# Tuning a nanobody against a Streptomyces YrhB family protein

The target was a YrhB family protein from Streptomyces, and the sequence used may represent just one domain.

Target sequence: MIEESRARELAEEFAKGYSLEMEFAIMPRPPVRRGDIAYFGCQSATFLRTRNWRDMAVGGGPVAVNLVTGECRMLGADEAAEMEL

Starting nanobody, 125 residues: DVQLVESGGGLVQPGGSLRLSCAASGRDLSRHATGWFRQAPGKAREFVVAILLFDLTADAVSLEGRFTISRDNAKNTVYLQINSLRPEDTAVYYCASEIELDPGSDSDNPKVRYWGQGTLVTVSS

A model of the two together, with the target as the first chain:
Amino acid sequence: MIEESRARELAEEFAKGYSLEMEFAIMPRPPVRRGDIAYFGCQSATFLRTRNWRDMAVGGGPVAVNLVTGECRMLGADEAAEMEL
Amino acid sequence: DVQLVESGGGLVQPGGSLRLSCAASGRDLSRHATGWFRQAPGKAREFVVAILLFDLTADAVSLEGRFTISRDNAKNTVYLQINSLRPEDTAVYYCASEIELDPGSDSDNPKVRYWGQGTLVTVSS
């Protein structure tokens, strides 16, 4: 299984490349782990600096990293809420 | 049925501190943006701060870090620590759940699905 530090690197690379319009970044907080998946908080880099709600990105859900395969995906708000993240 | 119950308001001198609590039932606060608004006499209710997934916080621009939000998921409770209180902080403070933080909105404040009853904070000499 992929160690947390490596999973964070994968999530960071995924977030950085996710959108051309908005720079996404991974929150400097521990992920939530559910089975083989680690969920990393994610939001616009600007918002993470300013904490002003006007700087939030739409579609900045958690990044899910599969700890077995290394595959990443961005969660939508409904899915994140259902998983209690 | 969703219930949000605020507590901790009261009278305090300038420079003082208060901690407000918002206990929820009927809905898990950890699943949605939850936070605080306030309404001063004669003014519109305004957004103060919210806590989101992974304990990420979002504030109104003008708070200068004097307001700290936290959450205890086991108690389904959200707290607001207010420090360095100023007379202009006098307001009824409302707990809010399922706050829609839409940065593209033309509204001055986020939309809210559930409100508490409010707790009065008075800052006076």

The site combined helix, strand and loop residues, with hydrophobic side chains among several arginines. All structures and binding effects here came from prediction, not laboratory measurement. Each mutant was compared with the reference, the best design up to that point. Numbering is sequential along each chain, rather than following an antibody scheme.

## Isoleucine in place of Leu56

With isoleucine in place of Leu56 in the binder's CDR2 loop, predicted binding was essentially unchanged. Leucine had packed against the target's Met27, Phe47, Leu48 and Arg51. Isoleucine kept only the first two, apparently enough for this largely hydrophobic patch.

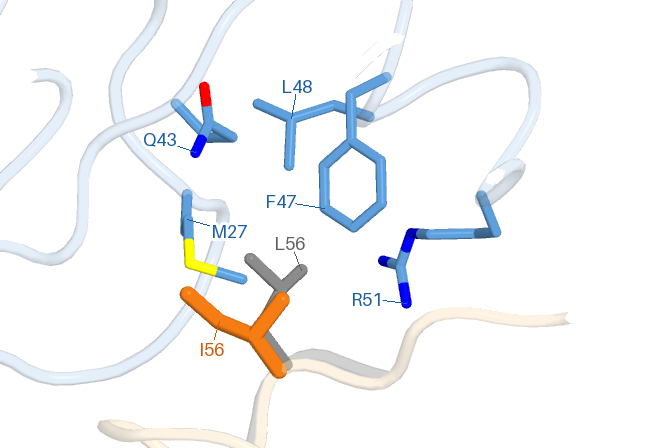
Isoleucine (new, orange) in place of Leu56 (old, gray), with target Met27, Phe47, Leu48 and Arg51 in blue. The close-ups each come from a single predicted structure, whose polar contacts are dashed; some don't hold up in repeat predictions, and the text doesn't count them.

## Proline in place of Thr57

Given proline in place of Thr57 in CDR2, the binder was expected to bind about as strongly. A hydrogen bond to the target's Arg51 became a packing contact, suggesting that the bond was replaceable.

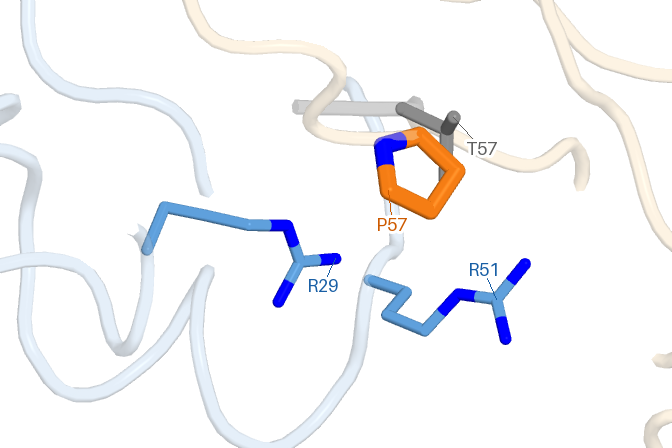
Proline in place of Thr57, near target Arg29 and Arg51.

## Valine in place of Leu101

For valine in place of Leu101 in CDR3, computed binding was lower. Leucine had rested against the target's Trp53 and Met56, whereas the mutant could not be placed reliably. The shorter valine may have failed to reach those hydrophobic partners.

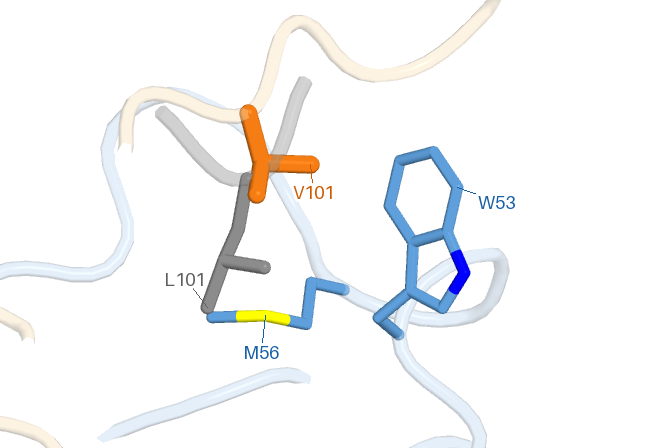
Valine in place of Leu101, laid onto the earlier pose beside target Trp53 and Met56.

## Histidine in place of Leu53, glutamate in place of Asp59

The CDR2 mutant with histidine in place of Leu53 and glutamate in place of Asp59 showed improved predicted binding and became the reference. Binder position 53 shifted its packing from the target's Leu85 to Pro62. Glu59 kept the backbone hydrogen bonds to target Arg51 and Trp53, and its longer side chain added packing against Arg51. Either mutation could have contributed.

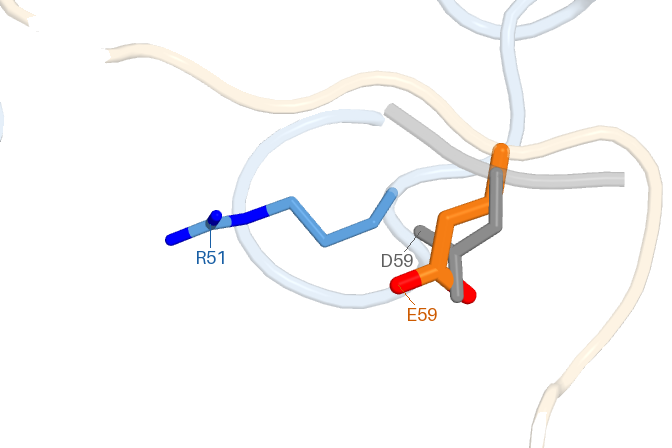
Glutamate in place of Asp59, beside target Arg51.

## Arginine in place of Pro103

Carrying arginine in place of Pro103 in CDR3, the binder was predicted to bind about as well. Proline had packed against the target's Arg54, Met56 and Val58, with a backbone hydrogen bond to Arg54. Arginine held no lasting contact, but a new backbone bond from binder Asp108 to Arg54 may have compensated.

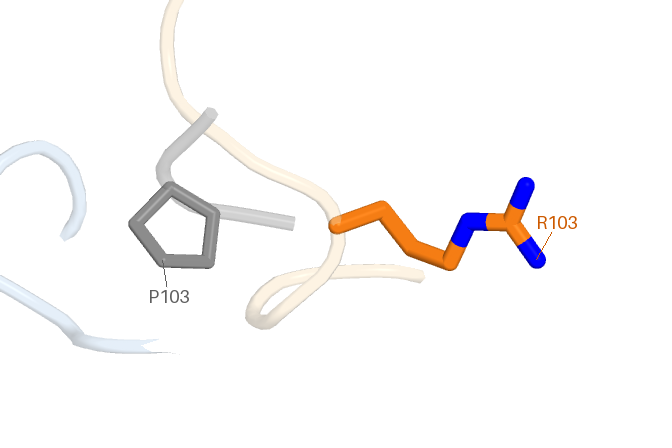
Arginine in place of Pro103, with the old binder laid onto the new pose.

## Aspartate in place of Leu101, glycine in place of Asp108

With aspartate in place of Leu101 and glycine in place of Asp108, both in CDR3, modelled binding fell. No dependable pose emerged. Asp108 had only grazed the target, so a charge replacing leucine against target Trp53 and Met56 was the likelier cause, though glycine might also have loosened the loop.

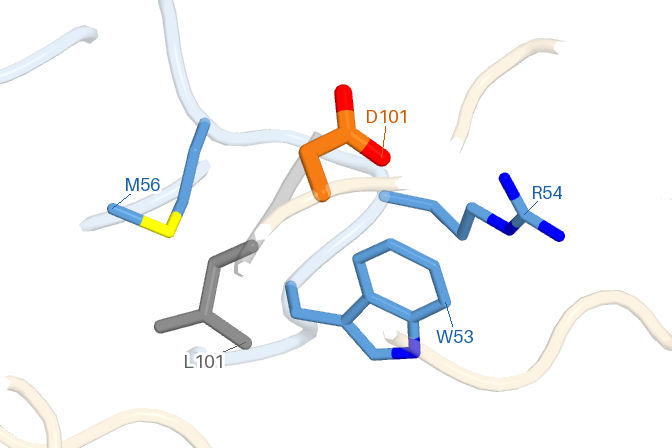
Aspartate in place of Leu101, laid onto the earlier pose near target Trp53, Arg54 and Met56.

## Glutamate in place of Asp55

Glutamate in place of Asp55 in CDR2 left predicted binding much as it was. Both acids merely brushed the target's Arg29, so the extra length seemed to offer nothing.

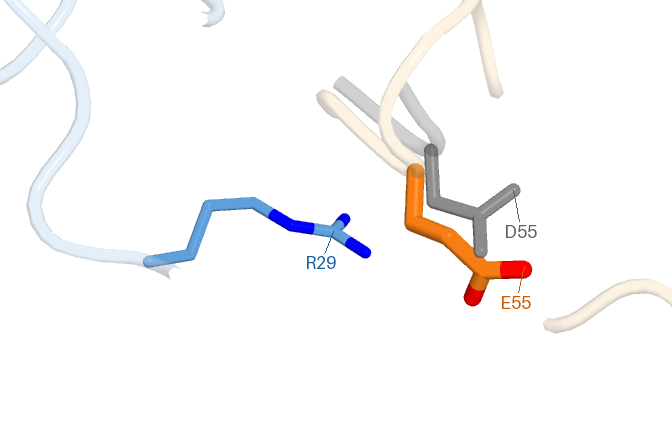
Glutamate in place of Asp55, near target Arg29.

## Glutamate in place of Pro103, lysine in place of Gly104

With glutamate in place of Pro103 and lysine in place of Gly104, the binder was expected to hold on about as tightly. Glu103 lost proline's contacts, while Lys104 formed hydrogen bonds to the target backbone at Arg54 and Met56, where glycine had made little contact. These CDR3 changes may have offset each other.

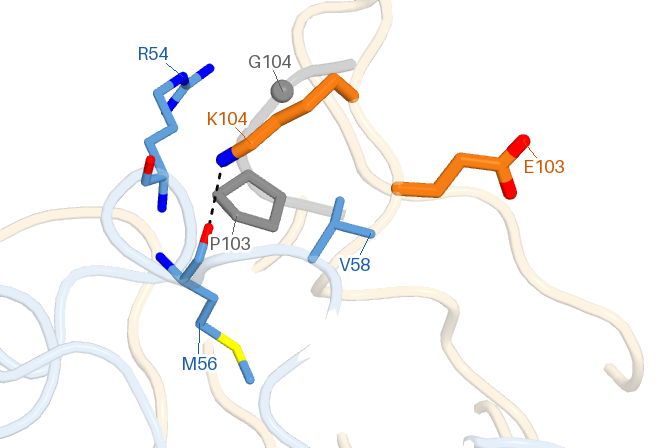
Glutamate in place of Pro103 and lysine in place of Gly104, with the old binder laid onto the new pose near target Arg54, Met56 and Val58.

## Isoleucine in place of Leu56, proline in place of Asp108

For isoleucine in place of Leu56 together with proline in place of Asp108, computed binding was far higher, and both were carried forward. In the reference, Leu56 had packed against the target's Met27, Gln43 and Phe47. Ile56 met Met27, Arg29, Leu48 and Arg51, while binder Asp55 gained a backbone hydrogen bond to Arg29. Pro108, like the aspartate, only skimmed target Trp53 and Arg54.

Isoleucine alone had been neutral in the starting design, so proline may have helped by stiffening CDR3. The background had changed, however, and proline was never tried alone.

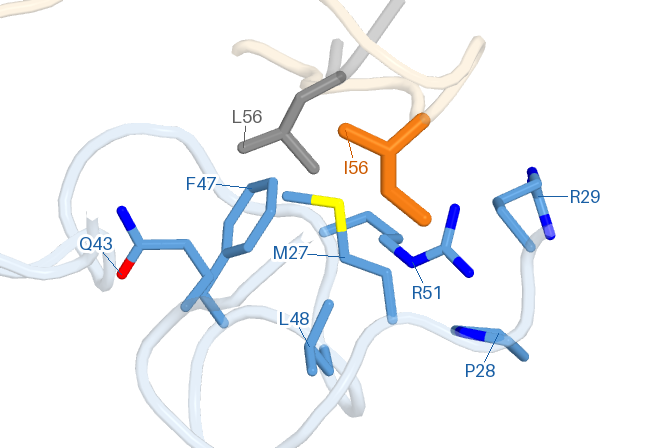
Isoleucine in place of Leu56, among target Met27, Arg29, Gln43, Phe47, Leu48 and Arg51.

## Glycine in place of Phe54, proline in place of Ile56

The mutant with glycine in place of Phe54 and proline in place of Ile56 was severely impaired in predicted binding. Its position on the target was uncertain. The phenylalanine ring had nestled among target Met27, Val32, Tyr39, Phe40, Gly41 and Pro62. Glycine probably left that hydrophobic pocket empty, and proline may have distorted CDR2 as well.

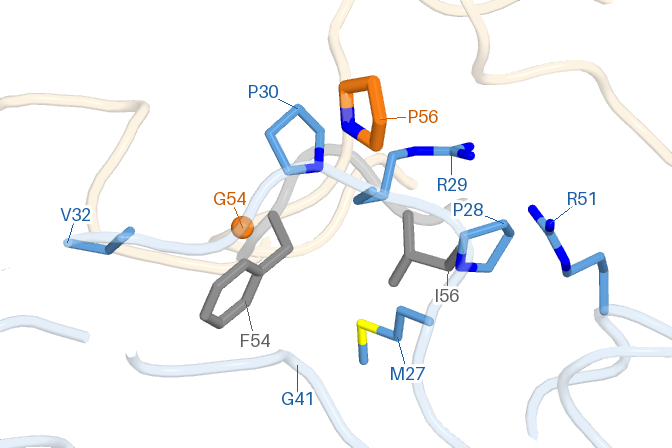
Glycine in place of Phe54 and proline in place of Ile56, laid onto the earlier pose near target Met27, Arg29, Val32 and Arg51.

## Glutamate in place of Ser107

Given glutamate in place of Ser107 in CDR3, the binder was predicted to bind with similar strength. Both residues bonded to the target's Arg54 through their backbone, which probably made the side chain unimportant.

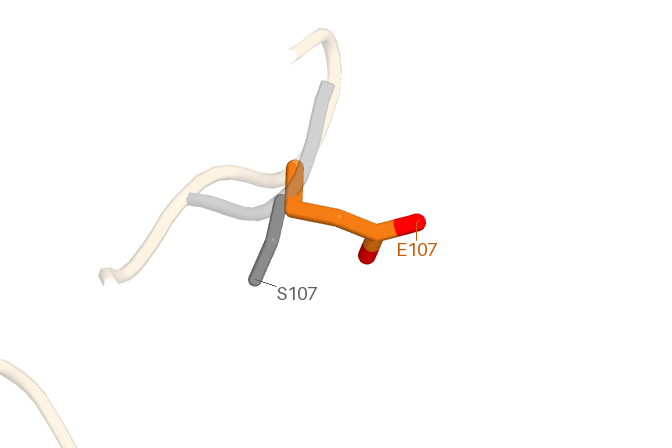
Glutamate in place of Ser107.

## Valine in place of Pro110

For valine in place of Pro110 in CDR3, modelled binding rose, making this mutant the reference. Both residues packed against the target's Trp53. Elsewhere, binder His53, Phe54 and Val61 gained packing against target Glu84, Leu85 and Asn52, respectively, while binder Pro103, Ser105 and Ser107 lost their backbone bonds to Arg54. Valine may have let the binder settle into a closer fit.

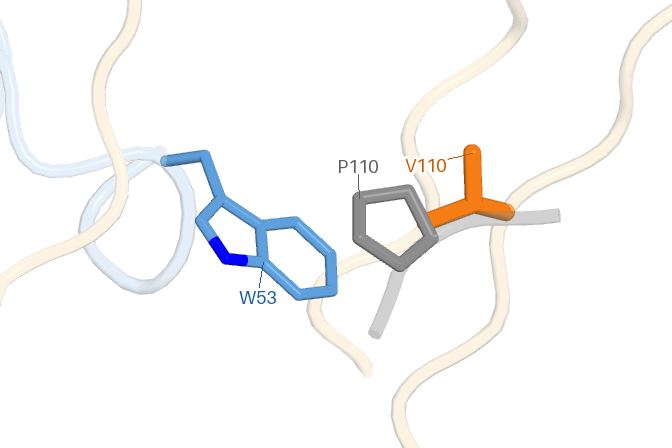
Valine in place of Pro110, beside target Trp53.

## Lysine in place of Asp102

Lysine in place of Asp102 in CDR3 greatly impaired predicted binding. Neither residue did more than graze the target's Trp53, but binder Pro103 lost its packing against Trp53 and Arg54, and binder His53 left Glu84. The charge reversal may have disturbed the loop or repelled target Arg54, though direct contacts did not explain so large a drop.

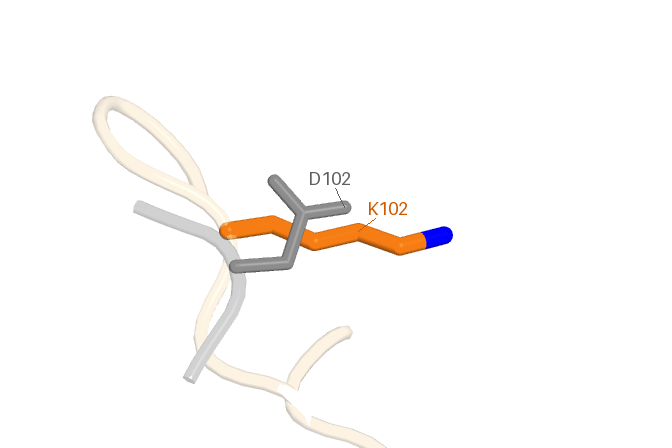
Lysine in place of Asp102.

## Tyrosine in place of Arg31, aspartate in place of Pro103

With tyrosine in place of Arg31 in CDR1 and aspartate in place of Pro103, the binder was expected to bind much less strongly. Arginine's salt bridge to the target's Glu84 gave way to simple packing, and Asp103 lost proline's hold on target Trp53, Arg54 and Met56. Earlier references had tolerated charges at 103, which pointed toward the salt bridge without isolating it.

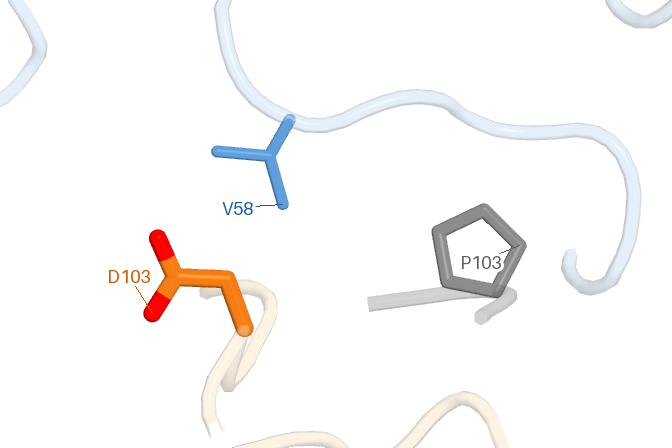
Aspartate in place of Pro103, with the old binder laid onto the new pose near target Val58.

## Tyrosine in place of Ala58, methionine in place of Asp102

For tyrosine in place of Ala58 and methionine in place of Asp102, computed binding was far lower. No convincing pose was found. The small CDR2 alanine had fitted against the target's Phe47 and Trp53, where tyrosine may have been too bulky. Losing Asp102 again could also have been responsible.

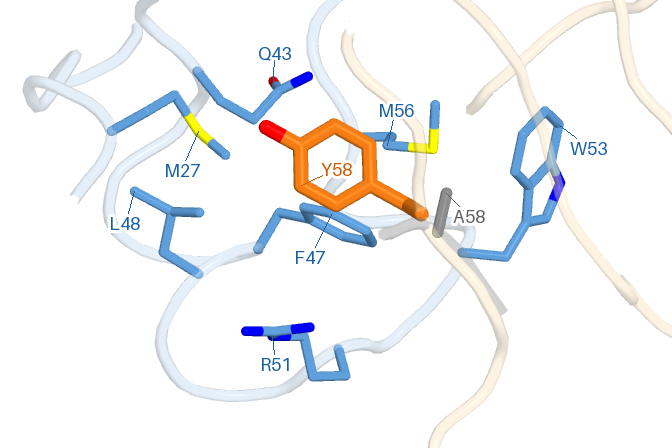
Tyrosine in place of Ala58, near target Phe47, Arg51, Trp53 and Met56.

## Leucine in place of His53, aspartate in place of Glu59

Restoring leucine in place of His53 and aspartate in place of Glu59 sharply weakened predicted binding. Histidine had packed against the target's Glu84 and Leu85 and hydrogen-bonded to the Glu84 backbone. Leucine, unable to make that side-chain bond, kept only Leu85. Position 59 retained its backbone bonds, so histidine seemed the likelier contributor, although the two were never separated.

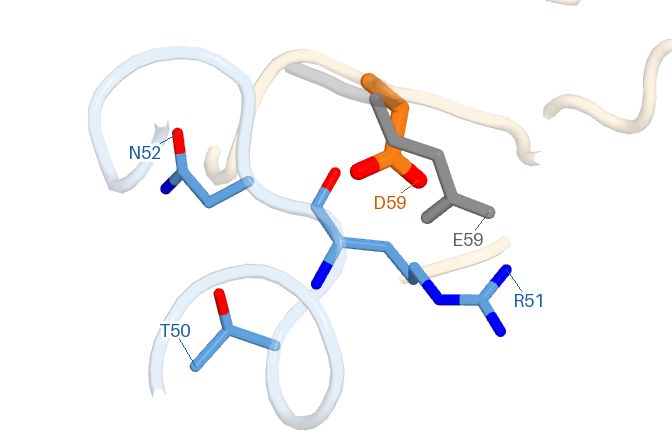
Aspartate in place of Glu59, near target Thr50, Arg51 and Asn52.

## What this target wants

The best design carried His53, Ile56, Glu59, Pro108 and Val110. It had a confidently modelled interface and far better predicted binding than the start.

Final sequence: DVQLVESGGGLVQPGGSLRLSCAASGRDLSRHATGWFRQAPGKAREFVVAILHFDITAEAVSLEGRFTISRDNAKNTVYLQINSLRPEDTAVYYCASEIELDPGSDSPNVKVRYWGQGTLVTVSS

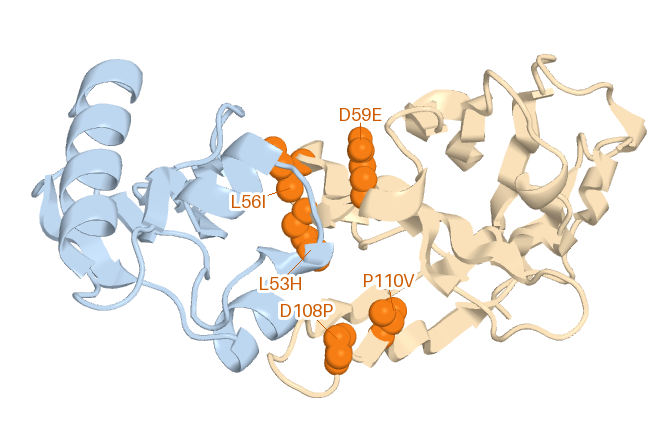
The final complex, with the target pale blue, the binder pale orange and the changed side chains as orange spheres.

In CDR2, the predictions favored a large aromatic at 54 for the target's hydrophobic pocket, an aliphatic residue at 56 against Met27 and Leu48, and probably a small one at 58. His53 paired with Glu59 was preferred, and binder Arg31 supplied a positive partner for target Glu84.

Around the target's Trp53, they favored hydrophobic cover from binder Leu101 and Val110, alongside Pro108 and framework Phe47, with aspartate retained at 102. Binder positions 55, 57 and 107 accepted the substitutions tried, as did 103 in an earlier reference.

The predictions argued against shortening Leu101 or putting a positive charge at 102. On the weaker evidence of paired mutations, they also discouraged charging 101, stripping the ring from 54, enlarging 58 or giving up the Arg31 salt bridge.